Q: What chemical problem does this site on the high-potential iron-sulfur protein from Pseudomonadota pose for a nanobody?

A: Leucine, valine and phenylalanine side chains lie beside charged and polar loops, so a binder has to cover nonpolar surface while offering partners to the polar groups it buries. The structures and outcomes here are all computed predictions, with no binding measurements behind them.

Q: The target sequence is: MVSRRNFVKLAAVSASVPLLGQVSLSASAAEKVPADDPAALSLKYVEVASDATRTDKGGVAGADQICGNCRFYADSDTPDWGGCVLFQNRLVAKGGWCVGWVPAT

The starting nanobody is: QVQLQESGGGLVQPGGSLRLSCAASGSFSDDEFVGWYRQVPGKERELVATIYGEHNTAFADSARGRFTISRGNAKNTVYLQMNNLKPEDTAVYYCWSMDVSDDYEDTWGQGTQVTVSS

The two are predicted to dock like this:
């Protein structure tokens, strides 16, 4: 469970010294969404999908829905965490869930 | 089935602004994501902005800081305000909605062309 960062598919741990023009993405590695985040509360985000009541959607049983198979999820260098567009590309748990879940195309 | 109609597209110079409107044939529910995708020919549609509930907004990195999304006073309208437009923003913009309480497909508008060119 190594690489962390960030939504740009390339999670350089030290960001490799991006100069001013690009350092913000690498140097400010994405943070995990806190449980008390206003967006997380609004979207009923949980880090463990089984803690939520999930109804079937898009031909996928509720029990099978996780962030990791959501349209808005992108893998990151942090194992078991990835960026989510609905949270401004901050990290969500791959096994988590929220009401914004939709199947990947 | 709700129907979505976009308006407000057009030709604008770099650095200019446009406001896109999306009108639904019925009211959006409190349990709907409503937003905007865009598509450049030959590429997949990409999310630009979305709003859920009253205040939960999200933006693609390319739009953050330049675009804002808002609901109209009526429950059937959503706006995309696009500022500081760049040639890379040239695309067909689609209104999009998805009801989180239903098991059915996304709903899409017909699209409106935005062209940023001098």
């Amino acid at each position: 469970m190594v690489s962390r960062r960030n939504f740009v598919k390339l999670a350089a741990v030290s960001a490799s010294v991006p100069l001013l023009g690009q350092v913000s993405l690498s140097a400010s590695a994405a943070e995990k969404v806190p449980a008390d985040d206003p967006a997380a509360l609004s979207l009923k985000y949980v880090e463990v999908a089984s803690d939520a009541t999930r109804t079937d959607k898009g031909g996928v049983a509720g029990a099978d829905q996780i962030c990791g198979n959501c349209r808005f999820y992108a893998d990151s260098d942090t194992p078991d965490w990835g960026g989510c567009v609905l949270f401004q590309n901050r990290l969500v748990a791959k096994g988590g869930w929220c009401v914004g879940w939709v199947p990947a195309t | 089935q709700v129907q979505l109609q976009e308006s407000g597209g057009g030709l604008v110079q770099p650095g200019g602004s446009l406001r896109l409107s999306c009108a639904a044939s019925g009211s959006f529910s409190d349990d709907e994501f409503v937003g905007w995708y865009r598509q450049v020919p030959g590429k997949e549609r990409e999310l630009v902005a979305t709003i859920y509930g009253e205040h939960n907004t999200a933006f693609a990195d390319s739009a953050r800081g330049r675009f804002t999304i808002s609901r109209g006073n009526a429950k059937n309208t959503v706006y995309l305000q696009m500022n500081n437009l760049k040639p890379e923003d040239t695309a067909v913009y689609y209104c999009w909605s998805m009801d989180v309480s239903d098991d059915y497909e996304d709903t899409w508008g017909q699209g409106t062309q935005v062209t940023v060119s001098s």

How do they meet?

A: Numbering runs sequentially along each chain, without an antibody scheme. The binder's F33, Y52 and N56 gather around the target's L43, its L47 and W96 rest on target F72, and its CDR3 reaches target K57 and R71. Every replacement is in the binder, and each variant is compared with the template, the best design so far.

Q: What does D103E do in CDR3?

A: It ranks about level, so the template stays. The aspartate only grazes the target's D56, K57 and G58, and the longer glutamate finds no lasting contact. There seems to be little to lose here.

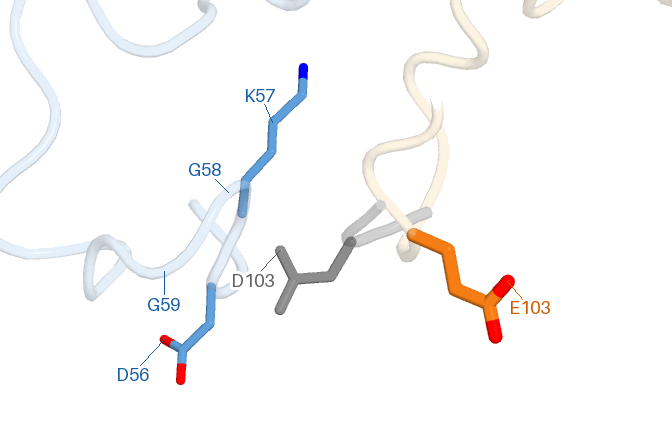
D103E beside target D56, K57, G58 and G59, with the old side chain gray, the new one orange and target residues blue. Each close-up shows one of several predicted models, with close polar atoms joined by dashes; the discussion ignores those that don't recur across predictions.

Q: And N56Y, in CDR2?

A: Predicted affinity rises sharply, and this variant becomes the template. Asparagine lies against target A39 and L43. Tyrosine keeps those contacts, adds S42 and hydrogen-bonds to the backbone of target L86. The ring probably covers more of the helix while its hydroxyl anchors it to the adjacent loop. Elsewhere, binder Y37 gains a hydrogen bond to target R71, and binder F33 and M98 reach target V99 and K57, respectively.

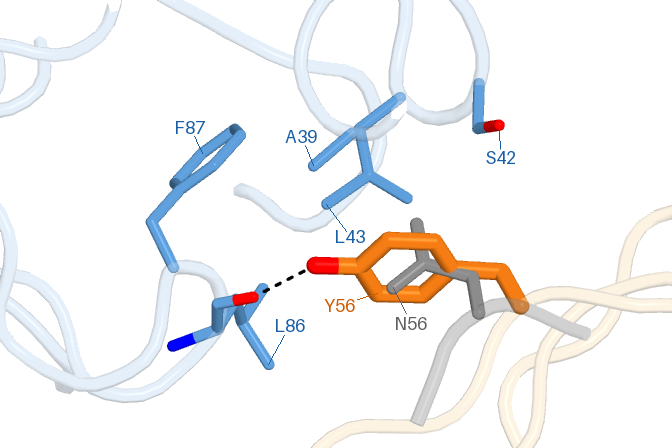
N56Y with target A39, S42, L43, L86 and F87.

Q: What about F33Y, in CDR1?

A: It comes out far behind in the prediction. Phenylalanine sits among target L43, L86, V99 and G100. Tyrosine keeps L86 and G100 and hydrogen-bonds to the G100 backbone, but trades L43 and V99 for F72 and V102. The pose shifts, and binder Y52 loses target L43 too. Accommodating the hydroxyl seems to cost more than the new bond returns.

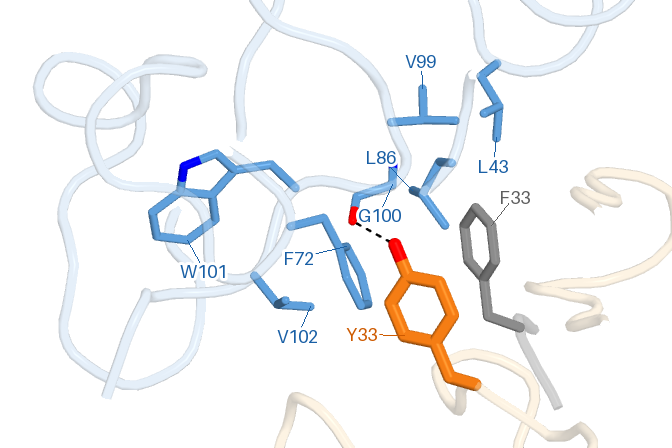
F33Y among target L43, F72, L86, V99, G100, W101 and V102.

Q: How does D106Q fare in CDR3?

A: Predicted affinity falls steeply. The aspartate's salt bridge with target R71 becomes a hydrogen bond from a neutral amide. Binder Y104 picks up contacts with target K57 and W101, but these apparently cannot make up for the lost charge pairing.

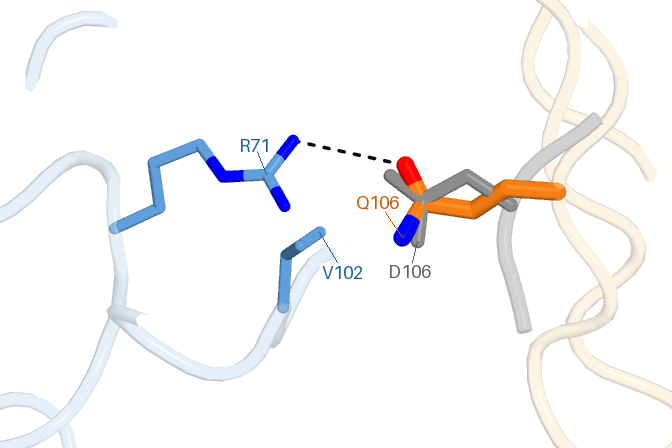
D106Q with target R71 and V102.

Q: What happens with Y56L?

A: The variant ranks much lower. Leucine still touches target A39 and L43, but gives up S42 and cannot hydrogen-bond to the L86 backbone. Binder F33 and Y52 also lose target V99. Nonpolar bulk alone appears insufficient.

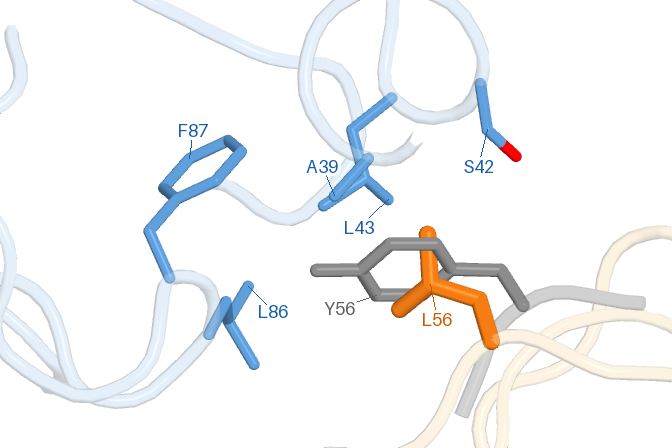
Y56L with target A39, S42, L43, L86 and F87.

Q: And M98D, in CDR3?

A: It comes out ahead in the prediction and becomes the template, which now carries Y56 and D98. Methionine lies against target K57, G100 and V102. Aspartate gives up G100, keeps V102 and forms a salt bridge with K57. That lysine also gains backbone hydrogen bonds with binder D99 and D102, plus a salt bridge with D102. A carboxylate here plausibly helps organize the loop around the positive charge.

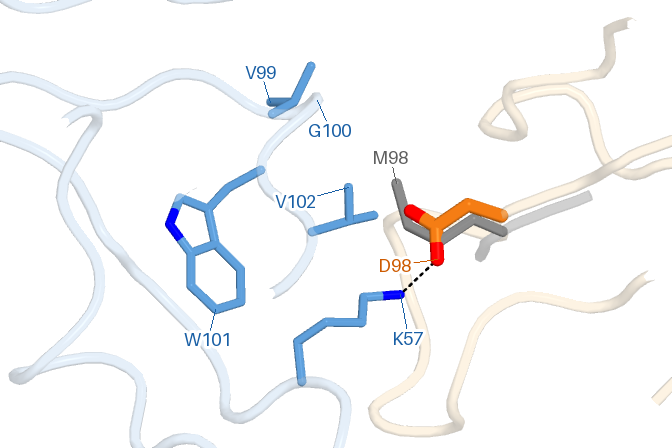
M98D with target K57, V99, G100, W101 and V102.

Q: What does D103Y do?

A: Predicted affinity barely moves, and the template stays. In this template, binder D103 rests on target D56 and makes a backbone-to-backbone hydrogen bond with target G58. Tyrosine does the same. Binder D102 loses its salt bridge with target K57, at no evident cost.

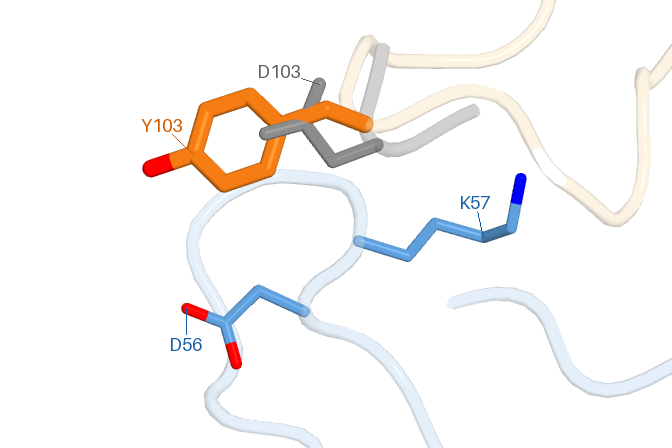
D103Y beside target D56 and K57.

Q: How about Y56A?

A: It ranks far lower. Tyrosine spans target A39, S42 and L43 and bonds to the L86 backbone, whereas alanine's methyl group holds no stable contact. Binder D99 and D102 also lose their backbone bonds to target K57, suggesting that this CDR2 anchor helps seat CDR3.

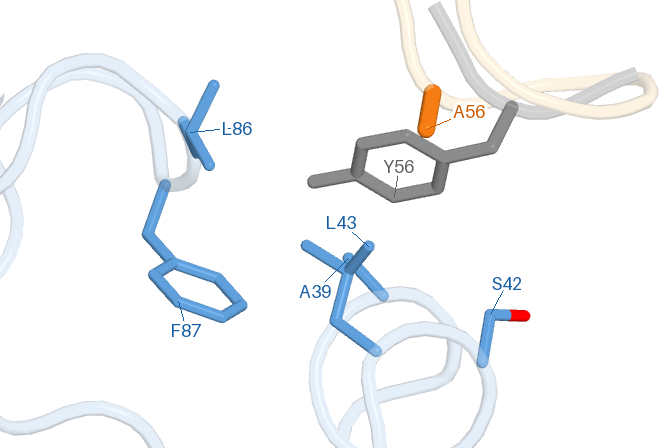
Y56A with target A39, S42, L43, L86 and F87.

Q: What about Y52M, in CDR2?

A: Predicted affinity falls. Tyrosine touches both L43 and V99 of the target, while methionine keeps only L43. Binder F33 also loses target L86, and binder Y56 loses target S42. A broad, rigid ring may support these neighbors better than a flexible chain does.

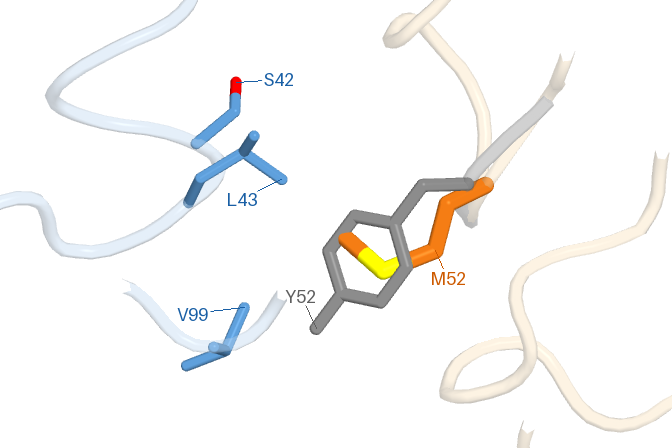
Y52M with target S42, L43 and V99.

Q: And F33L?

A: This one comes out behind in the prediction. Leucine keeps target G100 and picks up F72, but loses phenylalanine's contacts with L43, L86 and V99. Taken with the tyrosine result, this suggests that the spot suits an aromatic ring without a polar tip.

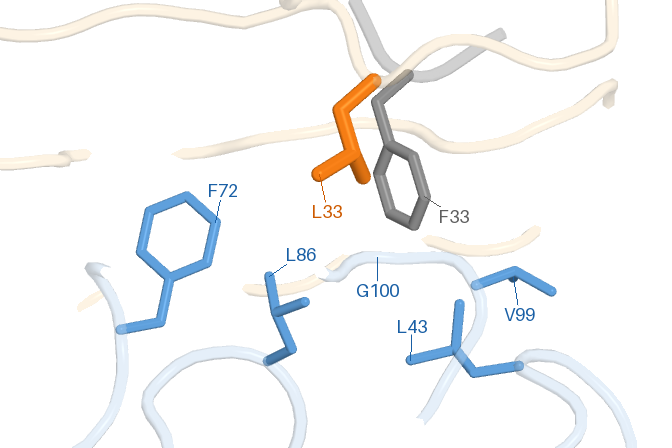
F33L among target L43, F72, L86, V99 and G100.

Q: What does T57R do in CDR2?

A: The ranking is essentially unchanged, so it is not carried forward. Threonine and arginine both only brush target Q88, and the added charge finds no partner. Binder F33 loses target L86, without a noticeable penalty.

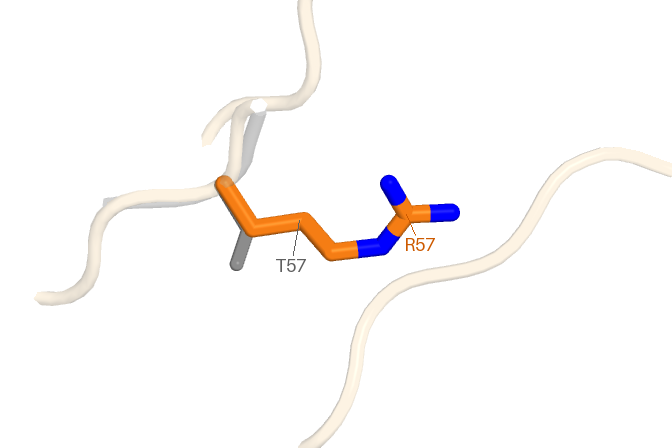
T57R, with no target residue close enough to be drawn.

Q: What happens with Y56N, which restores the starting residue?

A: Predicted affinity drops a long way. Asparagine hydrogen-bonds to target S42, but tyrosine's packing along the helix and its bond to target L86 are gone. Binder D102 also loses its salt bridge with target K57. The tyrosine's advantage therefore holds with binder D98 present.

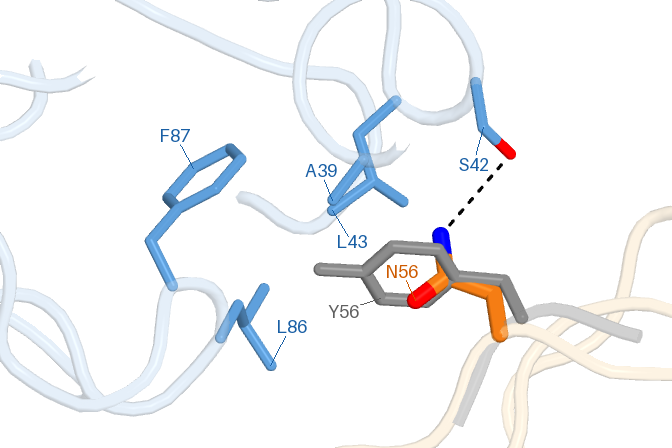
Y56N with target A39, S42, L43, L86 and F87.

Q: How does F59S fare in CDR2?

A: It comes out about even in the prediction, leaving the template as it is. Phenylalanine and serine alike make only glancing contact with target V85 and Q88. A ring that covers so little of the target is apparently dispensable.

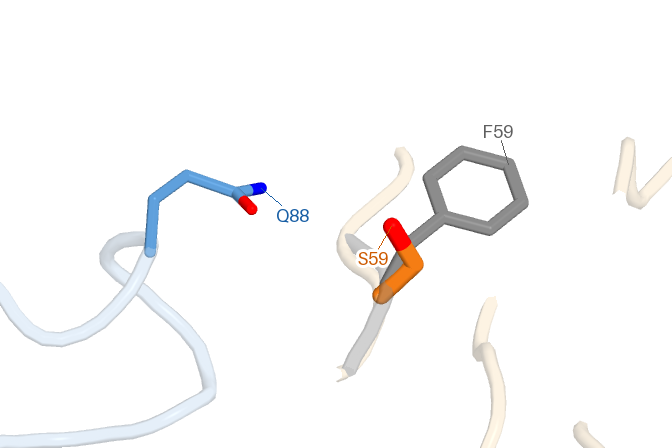
F59S near target Q88.

Q: What does Y56L do now that the template carries D98?

A: It ranks far lower here too. Leucine again keeps target A39 and L43 while losing S42 and the L86 bond, and binder F33 and Y52 again lose target V99. The charge pairing in CDR3 does not seem to compensate.

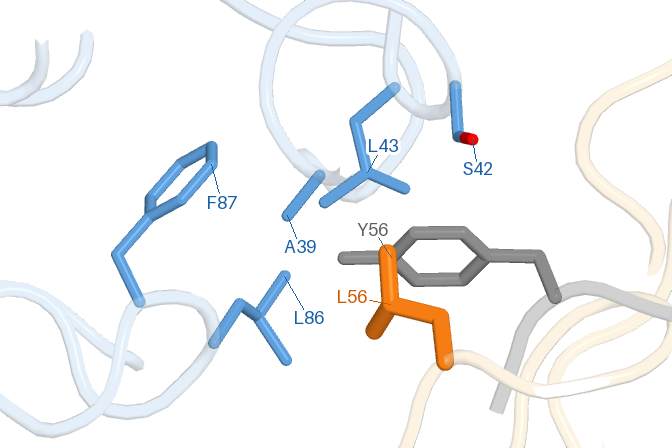
Y56L in the D98 template, with target A39, S42, L43, L86 and F87.

Q: And D103N?

A: Predicted affinity holds steady, and the aspartate stays. The neutral amide preserves both the contact with target D56 and the backbone bond to target G58. That bond needs no particular side chain, which may explain the position's tolerance.

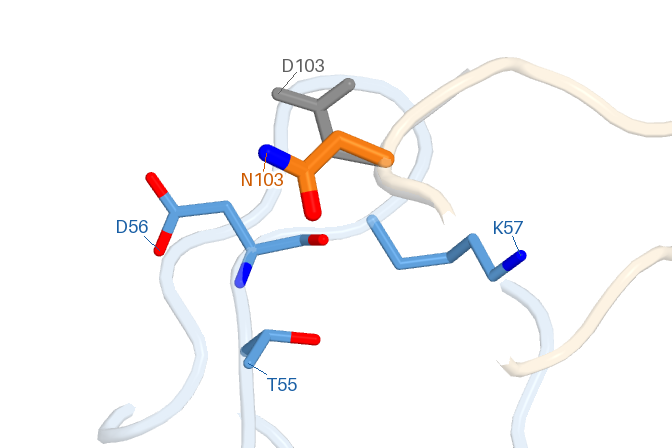
D103N beside target T55, D56 and K57.

Q: What about Y56Q?

A: It ranks lower, though by less than leucine, alanine or asparagine. Like tyrosine, glutamine lies along target A39, S42 and L43, but it lacks the bond to the L86 backbone. Covering the helix probably supplies part of tyrosine's benefit, with the ring and its hydroxyl supplying the rest.

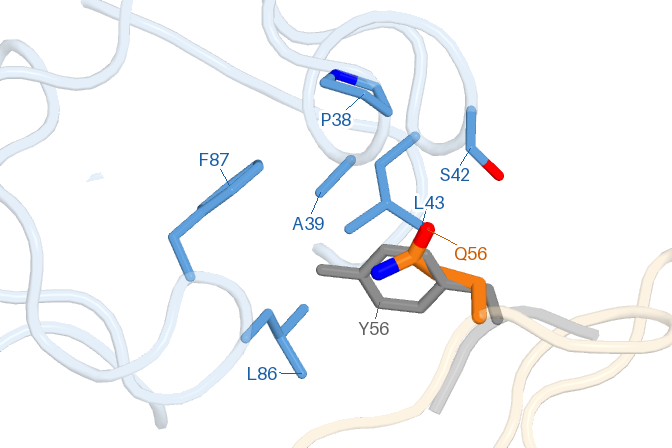
Y56Q with target P38, A39, S42, L43, L86 and F87.

Q: How does Y52K fare?

A: It comes out behind in the prediction. Lysine loses tyrosine's contact with target V99 and hardly reaches L43. Binder Y56 gains packing against target L86 but loses S42, and binder F33 loses L86. As with methionine, a flexible chain seems a poor substitute for the ring, and this one brings a charge to a nonpolar patch.

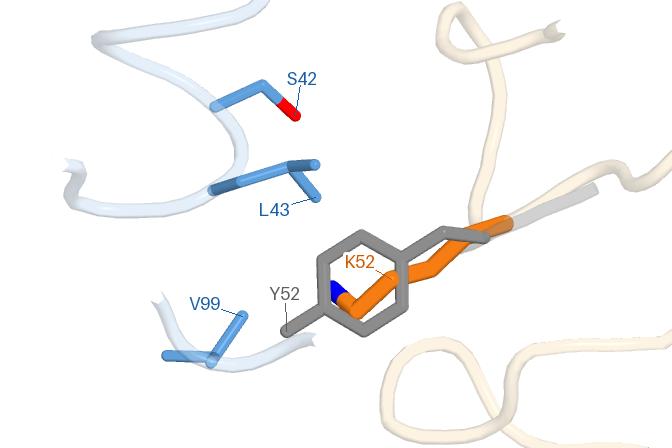
Y52K with target S42, L43 and V99.

Q: And D98F?

A: Predicted affinity falls heavily. Phenylalanine touches target K57 and V102, but cannot form aspartate's salt bridge, and binder D99 and D102 lose their backbone bonds to K57. Since methionine also trails aspartate, charge appears to serve this position better than nonpolar bulk.

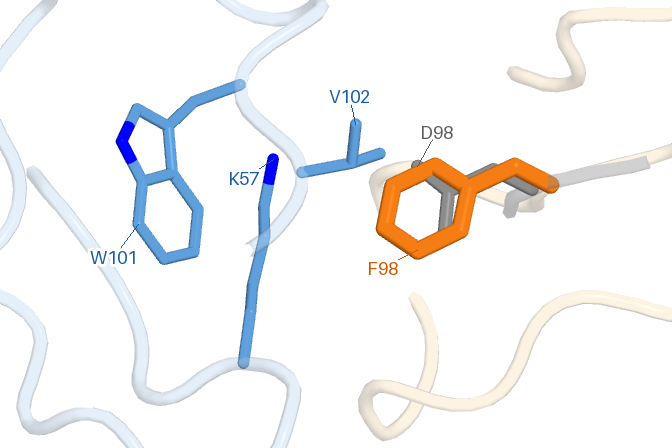
D98F with target K57, W101 and V102.

Q: Which design is the best overall?

A: The one carrying N56Y and M98D. It ranks far higher than the starting nanobody, and its interface is predicted with confidence.

Its sequence is: QVQLQESGGGLVQPGGSLRLSCAASGSFSDDEFVGWYRQVPGKERELVATIYGEHYTAFADSARGRFTISRGNAKNTVYLQMNNLKPEDTAVYYCWSDDVSDDYEDTWGQGTQVTVSS

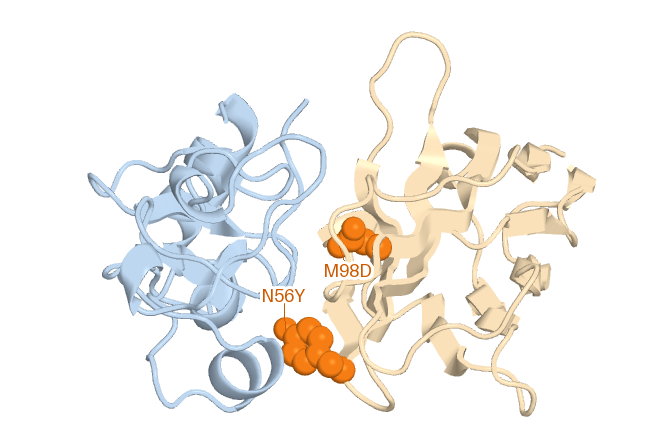
The whole final complex, with the target pale blue, the binder pale orange and the side chains that differ from the start as orange spheres.

Q: What does this target want from a binder?

A: The predictions favor aromatic rings over the nonpolar patch around target L43, L86 and V99. That means phenylalanine at binder position 33, tyrosine at 52, and at 56 a tyrosine that both covers the helix and reaches the L86 backbone. They also favor carboxylates facing the target's positive charges, with binder D98 paired to K57 and binder D106 to R71.

Binder Y37, L47 and W96 cover target F72, and binder D61 and R64 hydrogen-bond to target N89 and Q88, but no variant tests these. Binder positions 57, 59 and 103 tolerate the replacements tried and gain nothing from them.

The predictions argue against adding a hydroxyl at binder position 33, replacing the rings at 33, 52 or 56 with nonaromatic side chains, and giving up the negative charge at 98 or 106.